Mutating a minibinder against archease

A tyrosine stands on a helix of the archaeal protein archease, in the middle of a site that also takes in a neighboring β-strand and a second stretch of loop and strand. The binder facing it is a 73-residue minibinder. All structures and binding outcomes described here are computational predictions, and none has been measured.

Target sequence: MIMEMYEYFDVTADVGIIARGISIDELFVNSARAVFNVMANLDKIKPVKEVSFEISSNSIEELILDYLTYLLALKDIHGMLFSEFEVGIDDNNFKLRGIARGDEIKEEHEIKTEVKAITYHLMEIKKNKLWEVKFVVDV

Starting binder sequence: MEYIQLLVFKGEIYDLRKDKESRKRIIKEFESEPGAKLKYYAIFSDGSAREIDIINKNGHYEVKVKYISKEEI

Predicted structure:
Amino acid sequence: MIMEMYEYFDVTADVGIIARGISIDELFVNSARAVFNVMANLDKIKPVKEVSFEISSNSIEELILDYLTYLLALKDIHGMLFSEFEVGIDDNNFKLRGIARGDEIKEEHEIKTEVKAITYHLMEIKKNKLWEVKFVVDV
Amino acid sequence: MEYIQLLVFKGEIYDLRKDKESRKRIIKEFESEPGAKLKYYAIFSDGSAREIDIINKNGHYEVKVKYISKEEI
């Protein structure tokens, strides 16, 4: 059985996301991929420009929420869509160093639905065989 | 859900949808100025908001995200 690194579930009026990763870093990356795949075709976004940043939070759950929320802001601040993500997480201090790569928004990206916000609703991080997070995005 | 997106830079407020040319200029100026601060707001029709504070530490961007409930506005 091939396990998908992210998938979607139905929520009234919005979109539910389940993302997975072998490590906590990959969980963050795959969550970001899932969010941007709601908005456009990831395979069509060339990673030709990059933005780098550092985020500090008070817990791992707050850190992923802050990370995804900031990526949405960057999309609109720079007028870009992202398709490639790197993160390095300092578990001791809940700090994240991140890089997001993508391109200015273009018709070739096959625009689908705008994601307006990441919500606290249903957010839960857990580990079984893989790290997993479940959350909802407002569209 | 309807929302408004704003940038605040050097005390001036810019609407991301209406001020597209200013957006590029402001971002370039922010990135070239060590110590500069940039604020971003997303303000939703229910009165809630997201506030993001960005500080340019000599090319290294430090970010804080805040969640504002409608009771605080």

That tyrosine is target Y70, and binder I52, I54 and V63 rest against it. The binder's fifth strand pairs with the target backbone at E54, its Y40 covers target A73 and I77, and its N-terminus reaches target E114 and K116. Each variant is built on and compared with the template, the best design so far, beginning with the starting binder.

Variant 1. V to Y at position 65 makes the modelled interaction much weaker. The tyrosine, on the fifth strand, meets target D66 and T69 just as valine did. Farther off, binder Y40 gains a hydrogen bond to target D76, but binder M1, L16 and F44 lose contacts, which suggests that the larger ring shifts the whole binder.

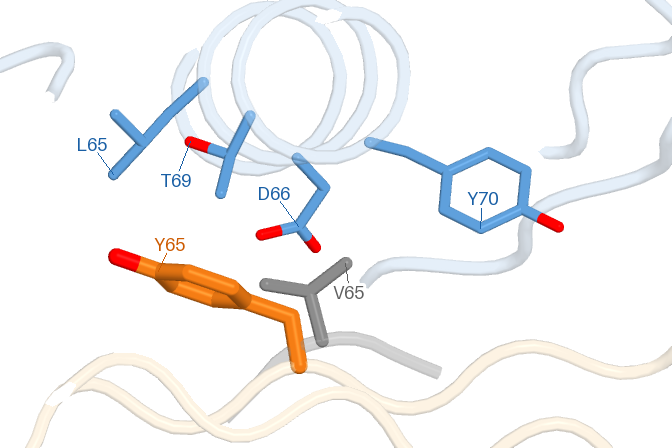
V to Y at binder position 65 beside target D66, T69 and Y70, with the old side chain gray, the new one orange and target residues blue. Dashes in these pictures mark polar contacts in a single prediction; a bond that most other predictions lack is treated as absent in the text.

Variant 2. Y to V at position 40, with H to Y at position 60, is strongly disfavored by the calculation. On the third strand, the short valine keeps target I77 but no longer reaches A73. On the fifth, tyrosine lies against target E54 as histidine did. Reduced coverage of the helix may contribute, though the two mutations cannot be separated.

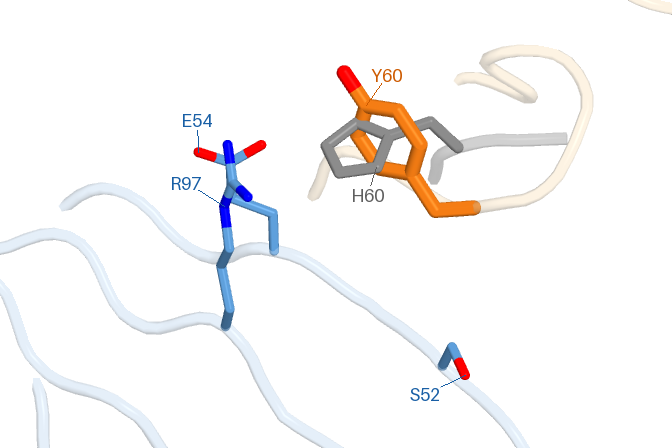
H to Y at binder position 60, with target S52, E54 and R97.

Variant 3. The mutations are Q to I at position 5, E to A at position 31 and V to I at position 65, and the modelled interaction weakens sharply. The binder cannot be placed reliably, so its new contacts are unknown. Isoleucine cannot make the hydrogen bond that binder Q5 gave to target D76, which is one possible cost. Binder E31 only grazed target H78.

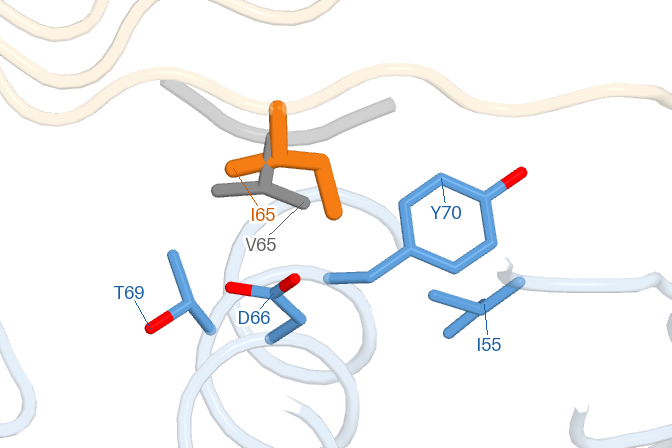
V to I at binder position 65, overlaid on the template's pose, with target I55, D66, T69 and Y70.

Variant 4. With R to K at position 50 and I to F at position 52, both on the fourth strand, the calculation heavily disfavors the design. Lysine trades contact with target T69 for a salt bridge to target D66, and phenylalanine keeps target T69 and Y70. Binder Y3, however, leaves target E114 and bonds to the K116 backbone, which binder M1 releases. The local gain may come at the price of a disturbed N-terminus.

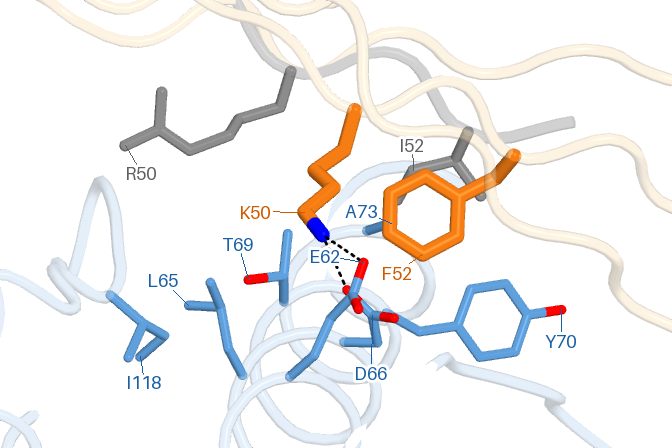
R to K at binder position 50 and I to F at position 52, with target D66, T69 and Y70.

Variant 5. Q to M at position 5, L to M at position 7 and Y to K at position 40 give a far weaker modelled interaction. No dependable binding position emerges. The original residues together engaged target A73, D76 and I77, and losing a hydrogen-bonding amide while bringing a charge to this largely nonpolar patch could be the cause.

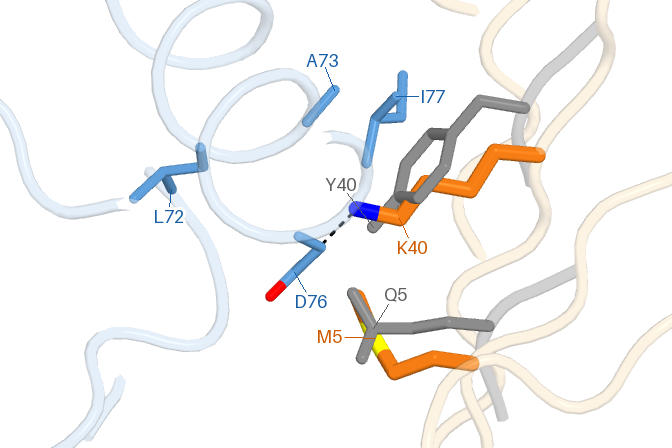
Y to K at binder position 40 and Q to M at position 5, with target A73, D76 and I77.

Variant 6. The fifth strand takes V to K at position 63, K to Y at position 64 and V to M at position 65, and the modelled interaction becomes much weaker. Lysine still touches target I55 and Y70, and methionine still touches target D66 and T69. But binder positions 61 and 63 both lose their backbone hydrogen bonds to target E54, and position 64 lets go of target S56. The strand pairing appears to come undone.

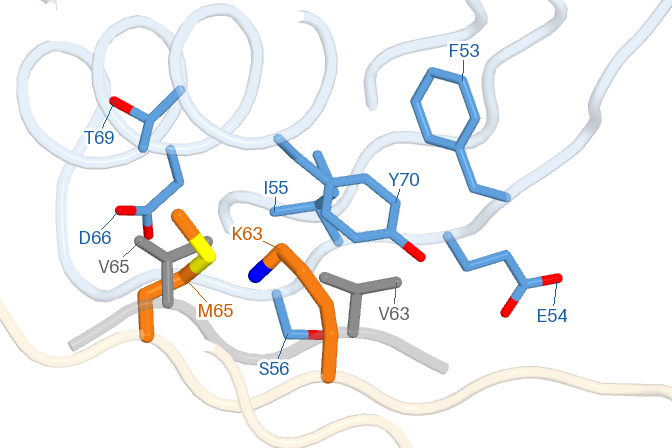
V to K at binder position 63 and V to M at position 65, with target E54, I55, D66, T69 and Y70.

Variant 7. I to V at position 52 leaves the modelled interaction about the same. One carbon smaller, valine stays against target Y70 and gives up T69, so that second contact seems dispensable. The template is unchanged.

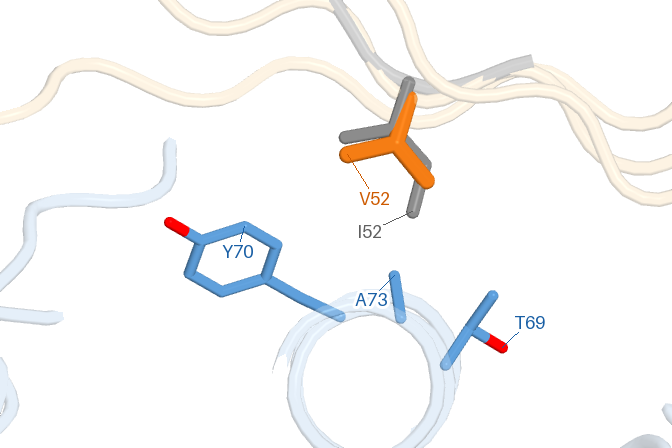
I to V at binder position 52, with target T69, Y70 and A73.

Variant 8. The calculation disfavors M to L at position 1 combined with Y to I at position 40 and F to L at position 44. Methionine met target K116 and D138, whereas leucine only brushes target E114. Position 40 loses target A73, position 44 loses target K116, and binder Y3 comes away from target E114. The aliphatic replacements seem to cover less surface, with no single one clearly responsible.

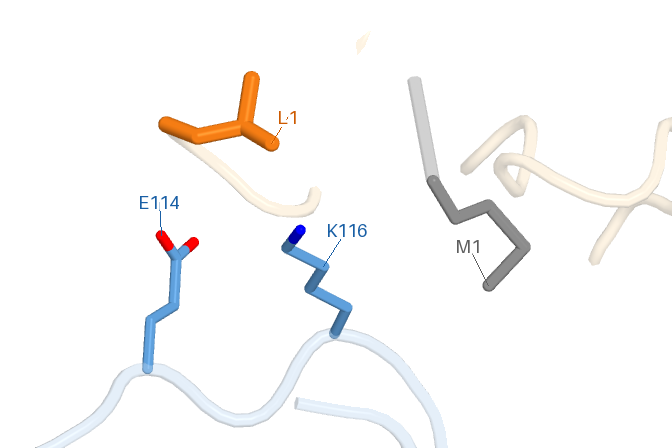
M to L at binder position 1, with the old binder overlaid on the new pose, beside target E114 and K116.

Variant 9. R to H at position 17, V to W at position 63 and V to R at position 65 weaken the modelled interaction greatly. Loop position 17 had hardly any contact to lose. Tryptophan preserves the strand pairing and adds target D66, while arginine forms salt bridges with target E62 and D66. Yet binder positions 50, 52 and 65 all lose target T69, perhaps because the larger side chains hold the sheet away from the helix.

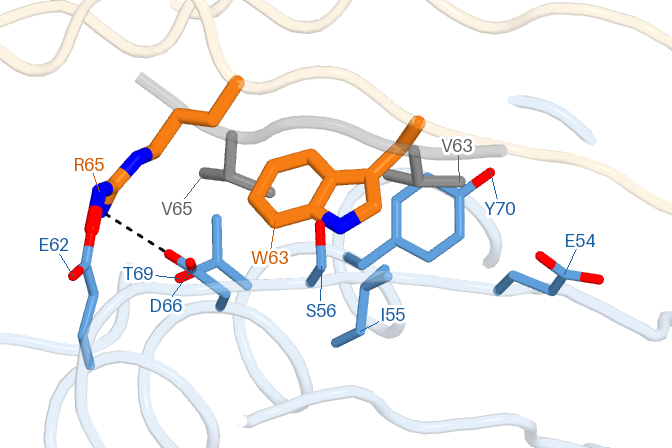
V to W at binder position 63 and V to R at position 65, with target I55, E62, D66, T69 and Y70.

Variant 10. Y to D at position 40, on its own, is disfavored by the calculation. Aspartate keeps target I77 but loses A73, and the hydrogen bond to target D76 passes from binder Q5 to Y3. A short, negative side chain is probably a poor match for a nonpolar patch next to another aspartate.

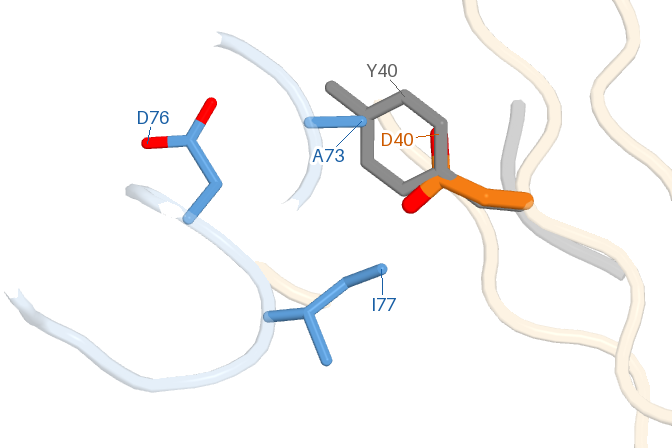
Y to D at binder position 40, with target A73, D76 and I77.

Variant 11. After L to I at position 7, R to Y at position 50 and I to V at position 54, the modelled interaction is essentially unchanged. Tyrosine takes over the contact with target T69, while positions 7 and 54 retain only a light touch on target I77 and Y70, respectively. Binder H60 gains a hydrogen bond to target S52. Small gains and losses may cancel, and the template stays.

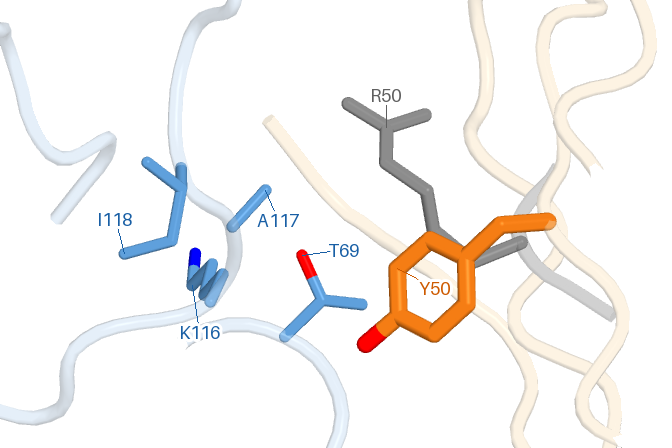
R to Y at binder position 50, with target T69, K116, A117 and I118.

Variant 12. A to K at position 42 makes the modelled interaction stronger. The alanine, on the third strand, made no lasting contact, whereas lysine is long enough to donate a hydrogen bond to the backbone of target K116. That bond plausibly outweighs the loss of those from binder M1 to target K116 and from binder K64 to target S56. This variant becomes the template.

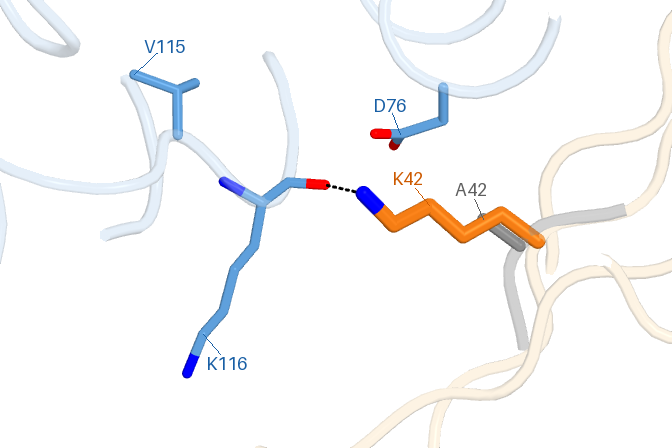
A to K at binder position 42, with target D76, V115 and K116.

Variant 13. L to T at position 7, paired with Y to L at position 40, is strongly disfavored by the calculation. The smaller, more polar threonine drops target I77, while leucine touches both target A73 and I77, as tyrosine did. Binder L16, R17 and R23 even gain contacts at this end of the helix, so the contacts do not readily explain so large a loss.

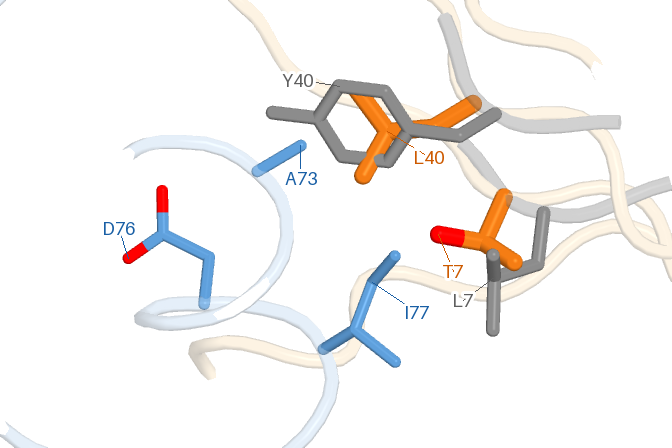
Y to L at binder position 40 and L to T at position 7, with target A73, D76 and I77.

Variant 14. Y to W at position 40, F to E at position 44 and K to Q at position 64 leave the modelled interaction far weaker. Tryptophan keeps target A73 and I77, and position 64 remains marginal at target S56. Glutamate abandons the contact that phenylalanine made with target K116, despite having the opposite charge. That lysine may serve better as a surface for a ring, though the mutation is not tested alone.

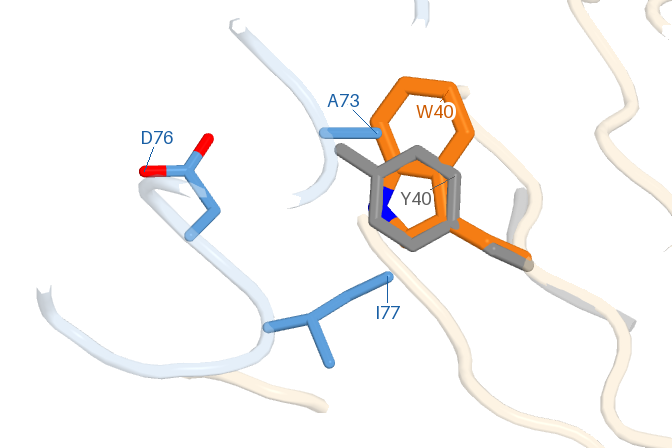
Y to W at binder position 40, with target A73, D76 and I77.

Variant 15. The calculation favors I to M at position 54 together with Y to A at position 61. The longer, flexible methionine keeps target Y70 and extends to I77. Alanine retains the backbone pairing with target E54 and adds S52, possibly because removing the ring lets the strands approach. Either mutation could account for the gain, and both enter the template.

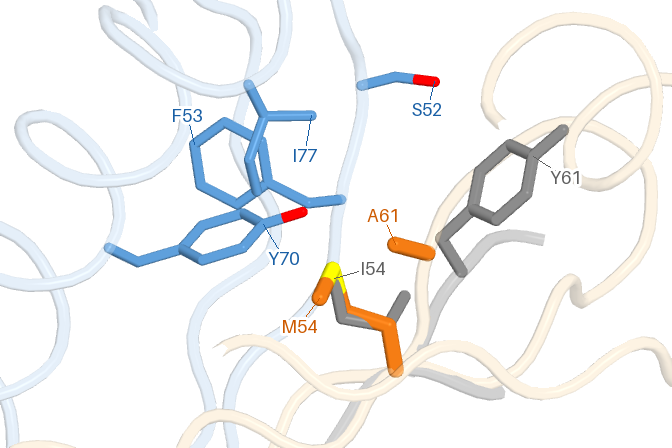
I to M at binder position 54 and Y to A at position 61, with target S52, F53, Y70 and I77.

Variant 16. With K to E at position 28, H to V at position 60 and K to A at position 70, the modelled interaction gets stronger. Binder positions 28 and 70 stay clear of the target, and valine lies against target S52 and F53 as histidine did in the template. Binder Y67 loses hydrogen bonds to the backbone of target L65 and D66. The contacts do not explain the gain, although valine's preference for strands or the lower positive charge might help. All three mutations carry forward.

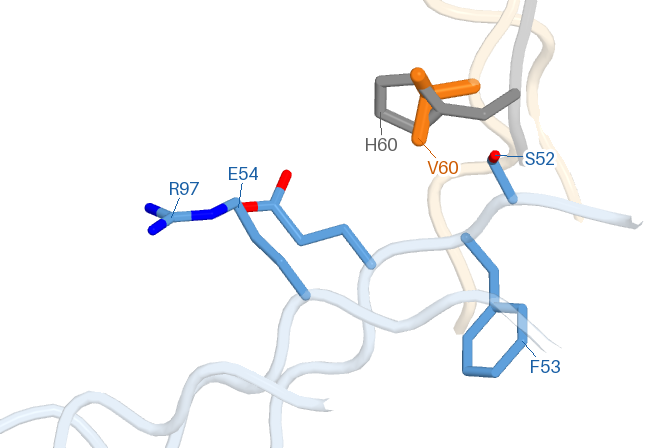
H to V at binder position 60, with target S52, F53 and E54.

Variant 17. L to K at position 16, V to Y at position 60 and V to R at position 63 make the modelled interaction much weaker. The binder's placement becomes uncertain. Binder L16 had rested against target D76, and both valines belonged to the paired strand. A long, charged arginine may fit poorly against target I55 and Y70, but the three effects cannot be told apart.

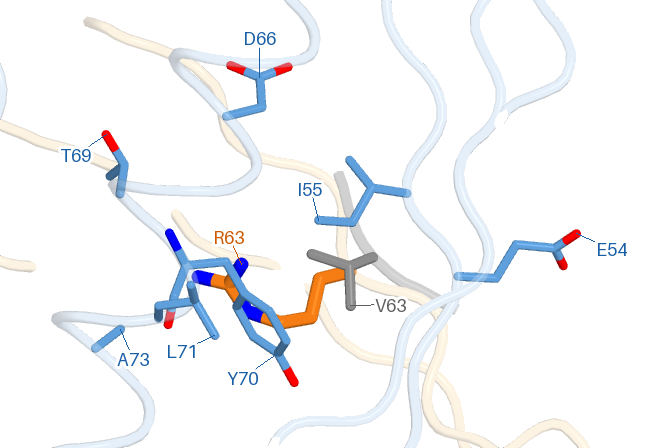
V to R at binder position 63, overlaid on the template's pose, with target E54, I55 and Y70.

The best design overall is variant 16, which carries E28, K42, M54, V60, A61 and A70. The calculation favors it over the starting binder by a wide margin and places its interface with confidence.

Final binder sequence: MEYIQLLVFKGEIYDLRKDKESRKRIIEEFESEPGAKLKYYKIFSDGSAREIDMINKNGVAEVKVKYISAEEI

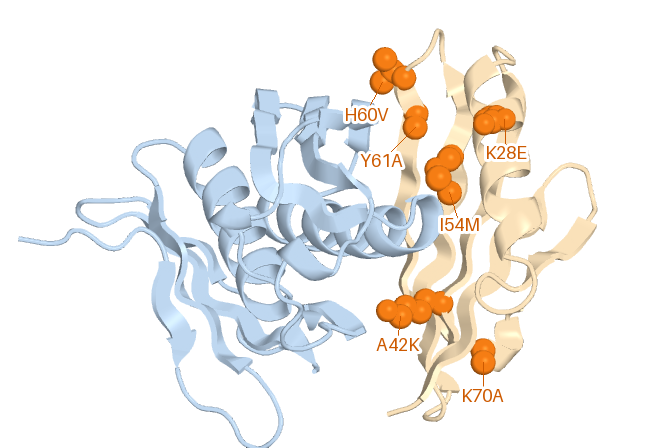
The final complex, with the target pale blue, the binder pale orange and side chains that differ from the start as orange spheres.

The predictions favor a binder that pairs its backbone with target S52 and E54 and presents compact nonpolar side chains along that strand: V60, A61, V63 and V65. Every variant with a larger residue at binder position 63 or 65 is disfavored, including one that gains salt bridges, although only tyrosine at 65 is tested alone.

Over the target helix, they favor hydrophobic cover for Y70, A73 and I77. Binder M54 spans target Y70 and I77, position 52 accepts isoleucine or valine, and no variant that replaces binder Y40 matches its template. Beside them, binder Q5 supplies a hydrogen bond to target D76.

Around target K116, the favored design keeps the rings of binder Y3 and F44 and adds a long hydrogen-bond donor, K42, the one gain traced to a single mutation. The calculations suggest avoiding bulk or charge at binder positions 63 and 65, charge at position 40, and changes that loosen the strand pairing.